# Mutating a minibinder against a PqqD family protein

The target is a PqqD family protein from Altererythrobacter.

Target sequence: MNAIIKQQADLIETQVDDELVIVSLVNGEFYSLKDTGLAIWQAIDGTRDEASLISTLASKCGAPEVEIAEDVQTFLSDLELNGFIKSR

Starting binder sequence: QSAYELRRKYYSELLESVAETLRRNRRPTVEVTAPDGSVVTVKIVDFGPRSLKALLAEEEAEQ

Modelled complex:
Amino acid sequence: MNAIIKQQADLIETQVDDELVIVSLVNGEFYSLKDTGLAIWQAIDGTRDEASLISTLASKCGAPEVEIAEDVQTFLSDLELNGFIKSR
Amino acid sequence: QSAYELRRKYYSELLESVAETLRRNRRPTVEVTAPDGSVVTVKIVDFGPRSLKALLAEEEAEQ
Repeated sequence: MNAIIKQQADLIETQVDDELVIVSLVNGEFYSLKDTGLAIWQAIDGTRDEASLISTLASKCGAPEVEIAEDVQTFLSDLELNGFIKSR
Repeated sequence: QSAYELRRKYYSELLESVAETLRRNRRPTVEVTAPDGSVVTVKIVDFGPRSLKALLAEEEAEQ
């Protein structure tokens, strides 16, 4: 099981109205997550691999996994490239 | 140890200043006073999936 883990030591986050603002302690850049990006981020709890995460999000939103899988997979790749998550 | 803690404290305080500014007026770039008293310009990168409007709409419609 390759659980997805937030790199909390490398970031700080705070909620601003309907968006989450994240600053990277590695590069000092600021990012905003809202809507579906925020929902995906909030579903990362350190226990779910990619398949489990997609399944959980599909169930929560009442959507088939095939409708969301590619977008979730792409976003997770973007999060990993920015150093916000790792797969273990 | 101390350098990491100072960096984390700096960015924690800077983030709170950015958050306060965004609450007043959401802009892609904001100017804030950093913890050291200097004025810094912060660019905020919108980060999210490209095509999940359907997922968003269903999430907002709570059961």

All structures and outcomes here are computed predictions, and none has been tested by experiment.

1. Q: Does the starting binder, the first parent, tolerate p.Val45Ser + p.Ser51Lys without loss of predicted affinity? A: Yes, predicted affinity is about unchanged, and the parent stays. Ser45, in the binder's second strand, keeps valine's backbone hydrogen bonds to target Phe30 and Ser32, which need no particular side chain. Lys51, in the second helix, adds packing and a backbone hydrogen bond to target Asp71, without evident benefit.

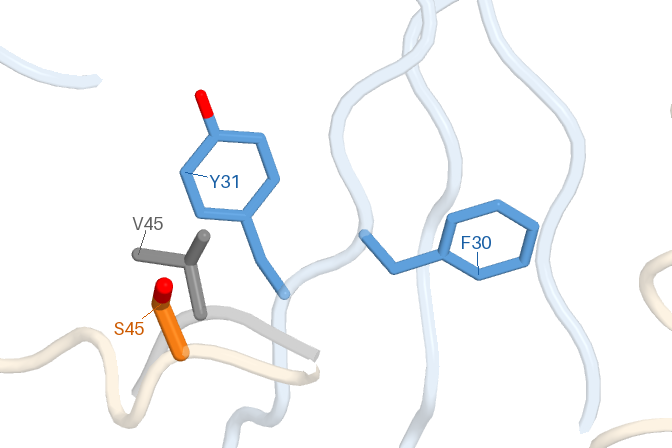
Binder p.Val45Ser beside target Phe30 and Tyr31, with the old side chain gray, the new one orange and target residues blue. The close-ups each come from a single predicted structure, whose polar contacts are dashed; only those that persist from model to model count as bonds in the text.

2. Q: True or false: p.Val45Lys + p.Phe47Leu + p.Lys53Asp strengthens predicted binding. A: True, modelled binding improves, and this variant becomes the parent. Binder Lys45 adds a salt bridge to target Glu29. Loop residue Leu47 stays against target Tyr31, Leu33, Leu79 and Phe84 but gives up Phe75 and Asp78. Where binder Lys53 had no lasting contact, Asp53 hydrogen-bonds to target Thr36, despite the like charge of target Asp35 nearby. No mutation can take sole credit.

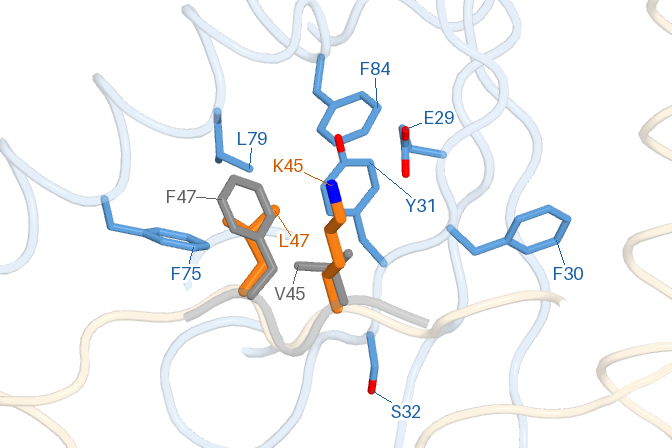
Binder p.Phe47Leu + p.Val45Lys with target Glu29, Tyr31, Phe75, Leu79 and Phe84.

3. Q: If the parent acquires p.Arg7Asp + p.Pro49His, which way would predicted binding move? A: Downward, most likely, so neither is kept. In the binder's first helix, Asp7 loses arginine's hydrogen bonds to the backbone of target Leu25 and Val26. In the loop, His49 loses proline's contacts with target Thr36, Gly37, Asp71 and Phe75. Either loss could explain the decline.

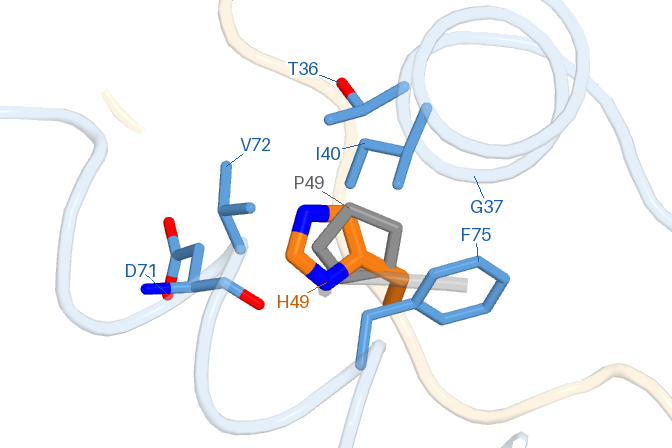
Binder p.Pro49His with target Thr36, Gly37, Asp71 and Phe75.

4. Q: Is p.Lys43Tyr + p.Pro49Leu tolerated without loss of computed affinity? A: No, computed affinity falls sharply, and the parent stays. Binder position 43 only grazes target Phe30 with either side chain. Leu49 keeps most of proline's partners but loses target Gly37. That seems too little to explain the drop; perhaps proline's rigid ring also shapes the loop.

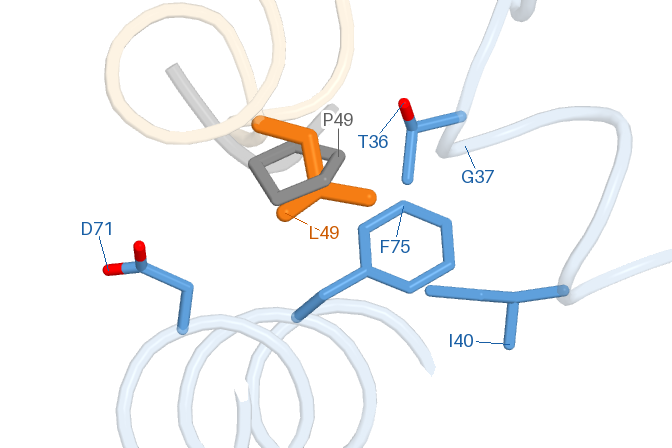
Binder p.Pro49Leu with target Thr36, Gly37, Asp71 and Phe75.

5. Q: True or false: p.Arg8Trp + p.Val18Tyr strengthens modelled binding. A: False; predicted binding gets much weaker, and both are dropped. In the binder's first helix, Trp8 touches target Ile12 and Leu25 as arginine did, while Tyr18 keeps target Phe30 and adds Val21. Binder Leu15 loses target Glu13. The contacts hardly explain so large a loss, though the bulky rings may crowd the helix.

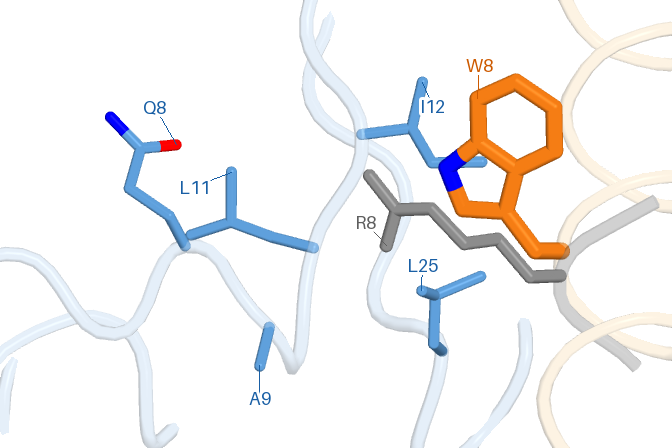
Binder p.Arg8Trp with target Ala9, Leu11, Ile12 and Leu25.

6. Q: Suppose the parent gains p.Leu14Met + p.Val42Leu: where would computed binding go? A: Probably downward, so the parent stays. Both binder positions, one in the first helix and one in the second strand, still rest against target Phe30, while binder Pro49 loses target Asp71. The contacts give no clear cause, but longer side chains may fit the ring less well.

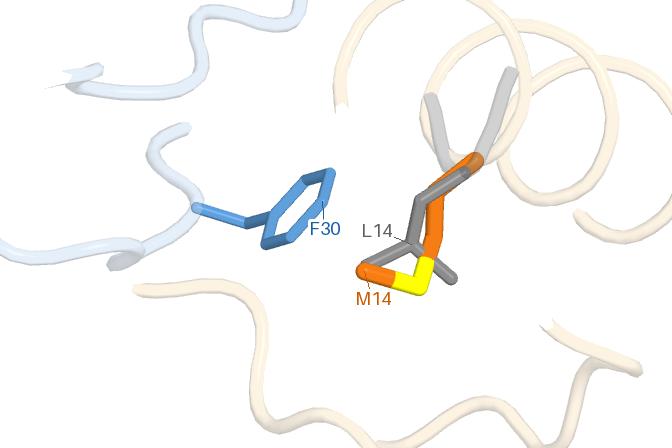
Binder p.Leu14Met beside target Phe30.

7. Q: Can the parent take p.Tyr11Ile + p.Pro49Tyr without losing predicted affinity? A: No, predicted affinity drops, and neither is kept. Ile11, in the first helix, holds target Val23 and Leu25 but trades Gly28 for Ile12. Binder Tyr49 reaches target Ile40 but loses Gly37 and Phe75. This fits a preference for proline, although each replacement of it comes with a second mutation.

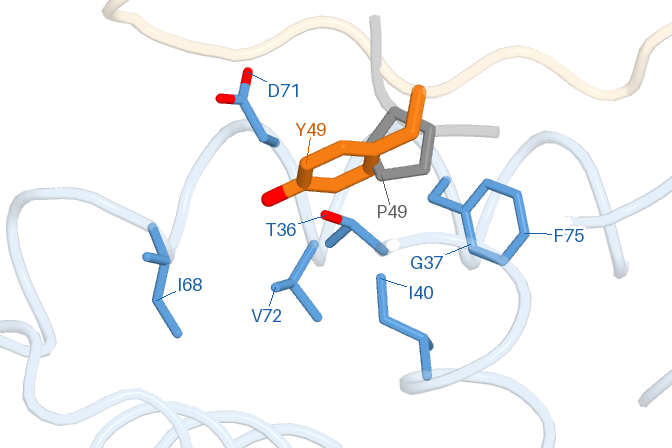
Binder p.Pro49Tyr with target Thr36, Gly37, Ile40, Asp71 and Phe75.

8. Q: True or false: p.Tyr4Met + p.Ile44Val + p.Glu60Val strengthens predicted binding. A: False; modelled binding is essentially unchanged, and the parent stays. Binder Met4 loses tyrosine's contacts with target Ala9 and Leu25, suggesting these are dispensable. In the strand, the smaller Val44 still meets target Tyr31 and Ser32. Binder position 60 has no stable partner either way.

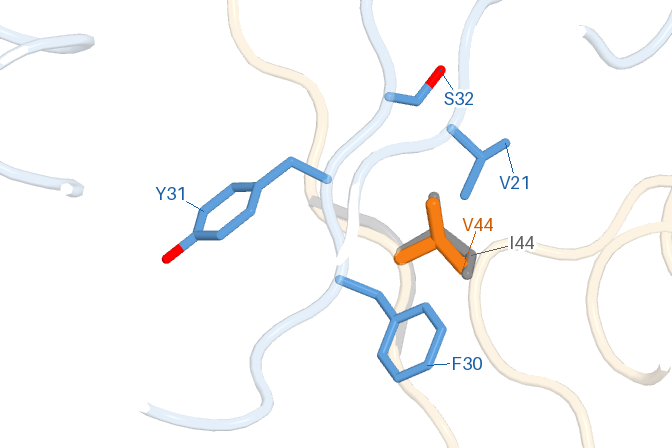
Binder p.Ile44Val with target Val21, Phe30, Tyr31 and Ser32.

9. Q: With p.Ala19Tyr + p.Leu47Tyr + p.Gly48Val added, which way would modelled binding move? A: Steeply downward, most likely, so all are dropped. Binder Tyr47 keeps the backbone bond to target Ser32 but leaves Tyr31, Leu33, Leu79 and Phe84 for Phe75. Vacating that hydrophobic patch is a plausible cause. Binder Val48 loses glycine's faint contacts and may strain the loop, while Tyr19, in the first helix, settles against target Val16.

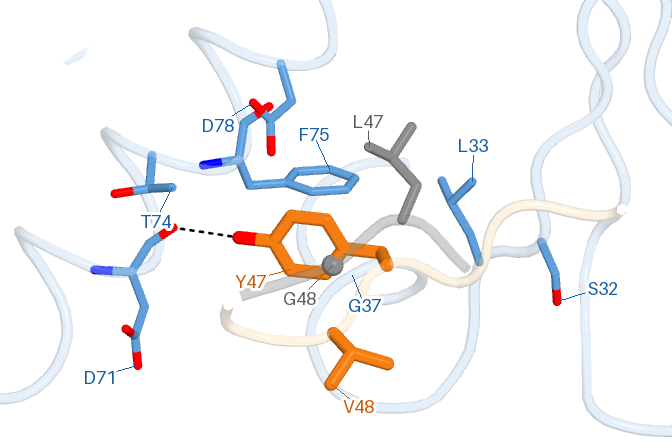
Binder p.Leu47Tyr + p.Gly48Val with target Ser32, Leu33, Gly37 and Phe75.

10. Q: Is p.Ser12Asp + p.Arg26Lys + p.Ile44Glu tolerated without loss of expected affinity? A: No, expected affinity falls greatly, and the parent stays. The variant cannot be placed reliably on the target, so its contacts are unknown. In the parent, Ser12 brushes target Ile12, Arg26 forms a salt bridge with target Glu19, and Ile44 lies against target Tyr31 and Ser32. Burying a charge at binder position 44 is one possible explanation.

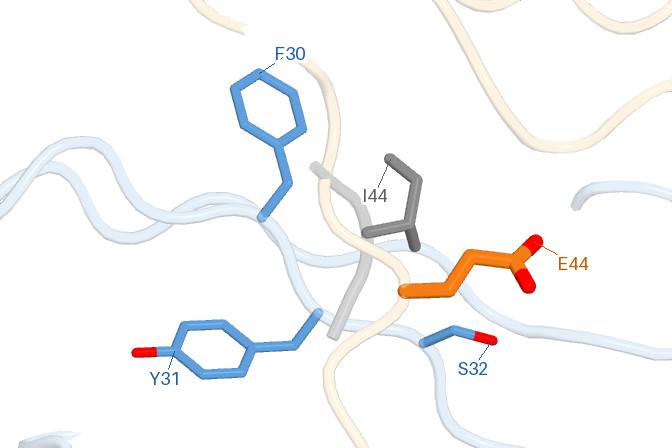
Binder p.Ile44Glu, laid onto the parent's pose, with target Phe30, Tyr31 and Ser32.

11. Q: True or false: p.Ile44Val + p.Leu56Tyr strengthens computed binding. A: True, computed binding improves, making this the new parent. Binder Val44 keeps isoleucine's partners. Tyr56, in the second helix, retains target Thr36 and Cys61 and extends to Ala39 and Lys60. The ring's wider reach may help, though neither mutation is tested alone.

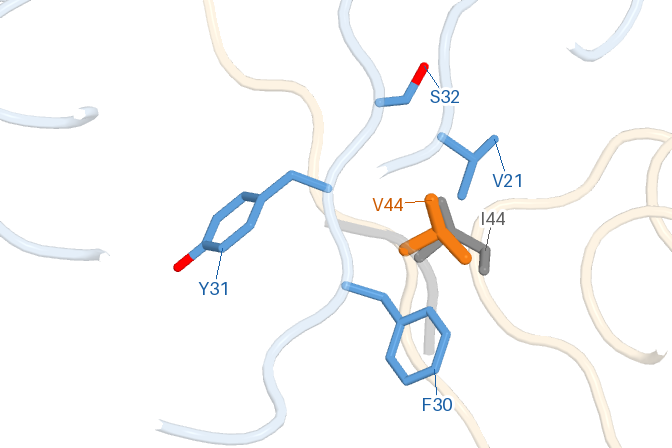
Binder p.Ile44Val beside target Val21, Phe30, Tyr31 and Ser32.

12. Q: If the parent acquires p.Asp46His + p.Glu60Val, where would predicted binding move? A: Probably nowhere, and the parent stays. In the strand, binder Asp46 only skims target Ser32, whereas His46 leans on target Lys34. Binder position 60 remains unengaged. Elsewhere, binder Arg26 gains salt bridges to target Asp17 and Asp18, so extra contacts need not improve a design.

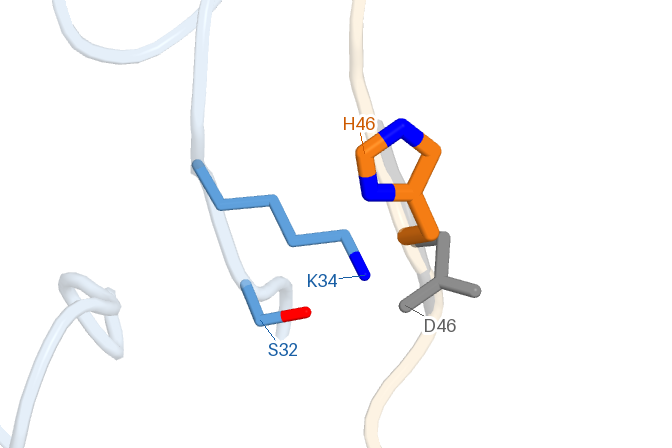
Binder p.Asp46His with target Ser32 and Lys34.

13. Q: Is p.Leu6Ala + p.Arg27Lys tolerated without loss of modelled affinity? A: Yes, modelled affinity holds about level, and the parent is retained. Neither binder position, one in the first helix and one in the following loop, has a lasting target contact before or after, which probably explains the tolerance.

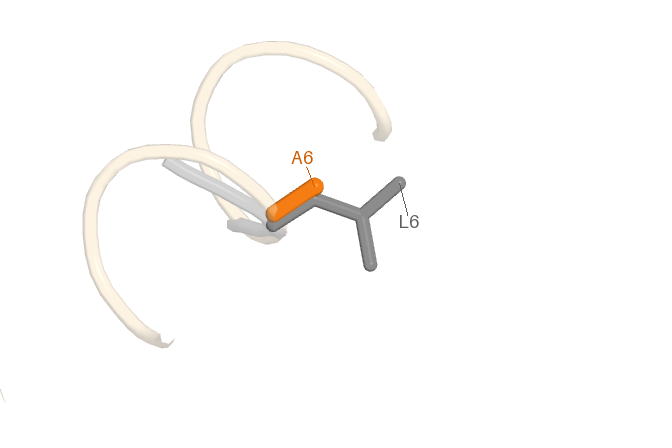
Binder p.Leu6Ala, with no target residue near enough to draw.

14. Q: True or false: p.Ser12Ala + p.Lys43Arg strengthens predicted binding. A: False; predicted binding is much the same, so neither is kept. Before and after, binder position 12 only brushes target Ile12, as position 43 does target Phe30. Mild changes at these margins appear to matter little.

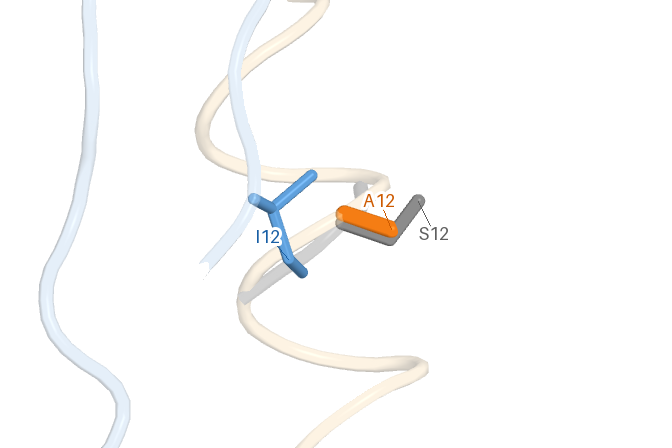
Binder p.Ser12Ala beside target Ile12.

15. Q: Suppose the parent gains p.Ala3Pro + p.Ser51Arg: which way would computed binding move? A: Upward, most likely, and this variant becomes the parent. Binder Arg51 replaces serine's hydrogen bond to target Asp71 with a salt bridge and packing, and hydrogen-bonds to the backbone of target Glu67. Binder Asp53 also gains bonds to target Thr36 and Gly37. Position 3 of the binder stays unengaged, so arginine's reach and charge offer a plausible, unproven explanation.

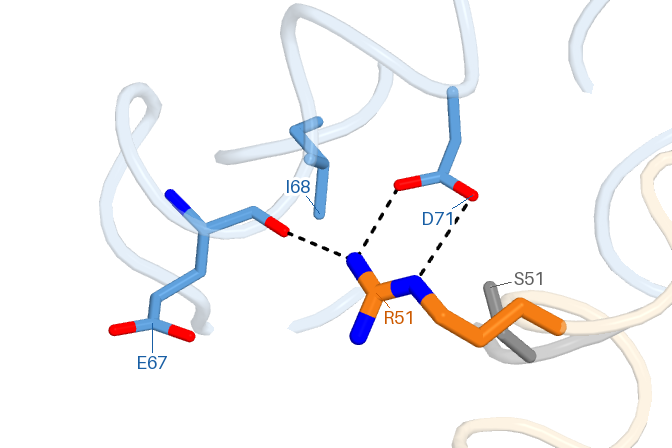
Binder p.Ser51Arg with target Glu67, Ile68 and Asp71.

16. Q: Is p.Pro3Ala + p.Thr29Val + p.Lys45Ile tolerated without loss of predicted affinity? A: Yes, predicted affinity is about unchanged, and the parent stays. Binder positions 3 and 29 have no stable target partners. Ile45 loses the salt bridge to target Glu29 but keeps the backbone bonds and the contact with target Tyr31. Neither that bridge nor binder Pro3 seems essential.

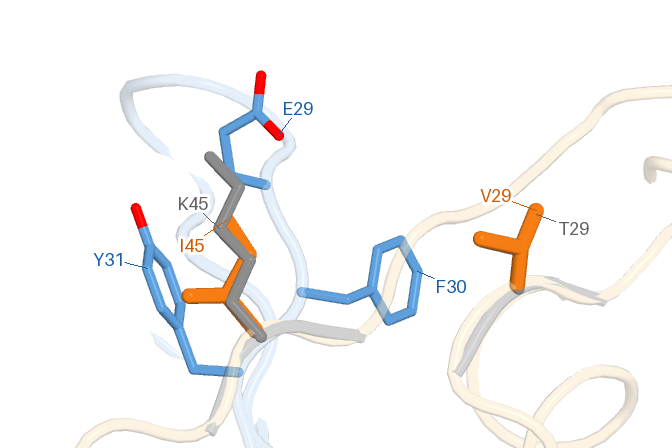
Binder p.Lys45Ile + p.Thr29Val with target Glu29, Phe30 and Tyr31.

The best design is variant 15, predicted to bind far better than the start, with a confidently modelled interface. It carries p.Ala3Pro + p.Ile44Val + p.Val45Lys + p.Phe47Leu + p.Ser51Arg + p.Lys53Asp + p.Leu56Tyr.

Final binder sequence: QSPYELRRKYYSELLESVAETLRRNRRPTVEVTAPDGSVVTVKVKDLGPRRLDALYAEEEAEQ

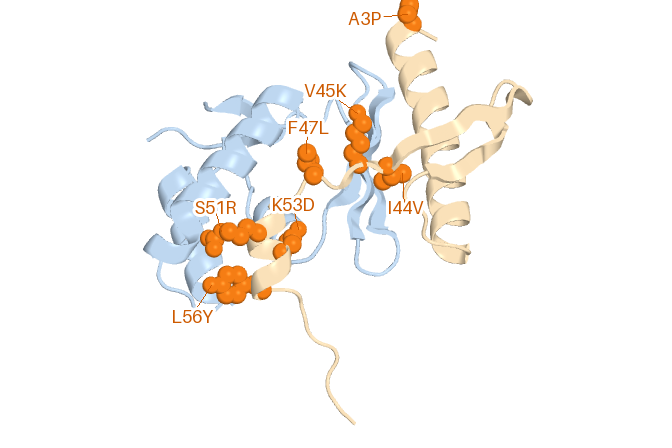
The whole final complex, with the target pale blue, the binder pale orange and side chains that differ from the start as orange spheres.

Against this target, the predictions favor a binder strand that pairs with the backbone of target Phe30 and Ser32, surrounded by well-fitted hydrophobic side chains. Binder Tyr11, Leu14, Leu15, Val18 and Val42 gather around target Phe30. Valine or isoleucine suits binder position 44, while position 45 accepts varied side chains. In the binder's loop, the favored residues are Leu47 against target Leu33, Leu79 and Phe84, then Gly48, then Pro49 against target Phe75. The second helix does best with Arg51 facing target Asp71, Asp53 hydrogen-bonding to target Thr36, and aromatic Tyr56 against target Cys61.

Judging from combined mutations, the predictions disfavor replacing binder Pro49, enlarging the side chains around target Phe30, exchanging binder Arg7 for aspartate or Arg8 for tryptophan, putting tyrosine and valine at binder positions 47 and 48, and placing a negative charge at binder position 44.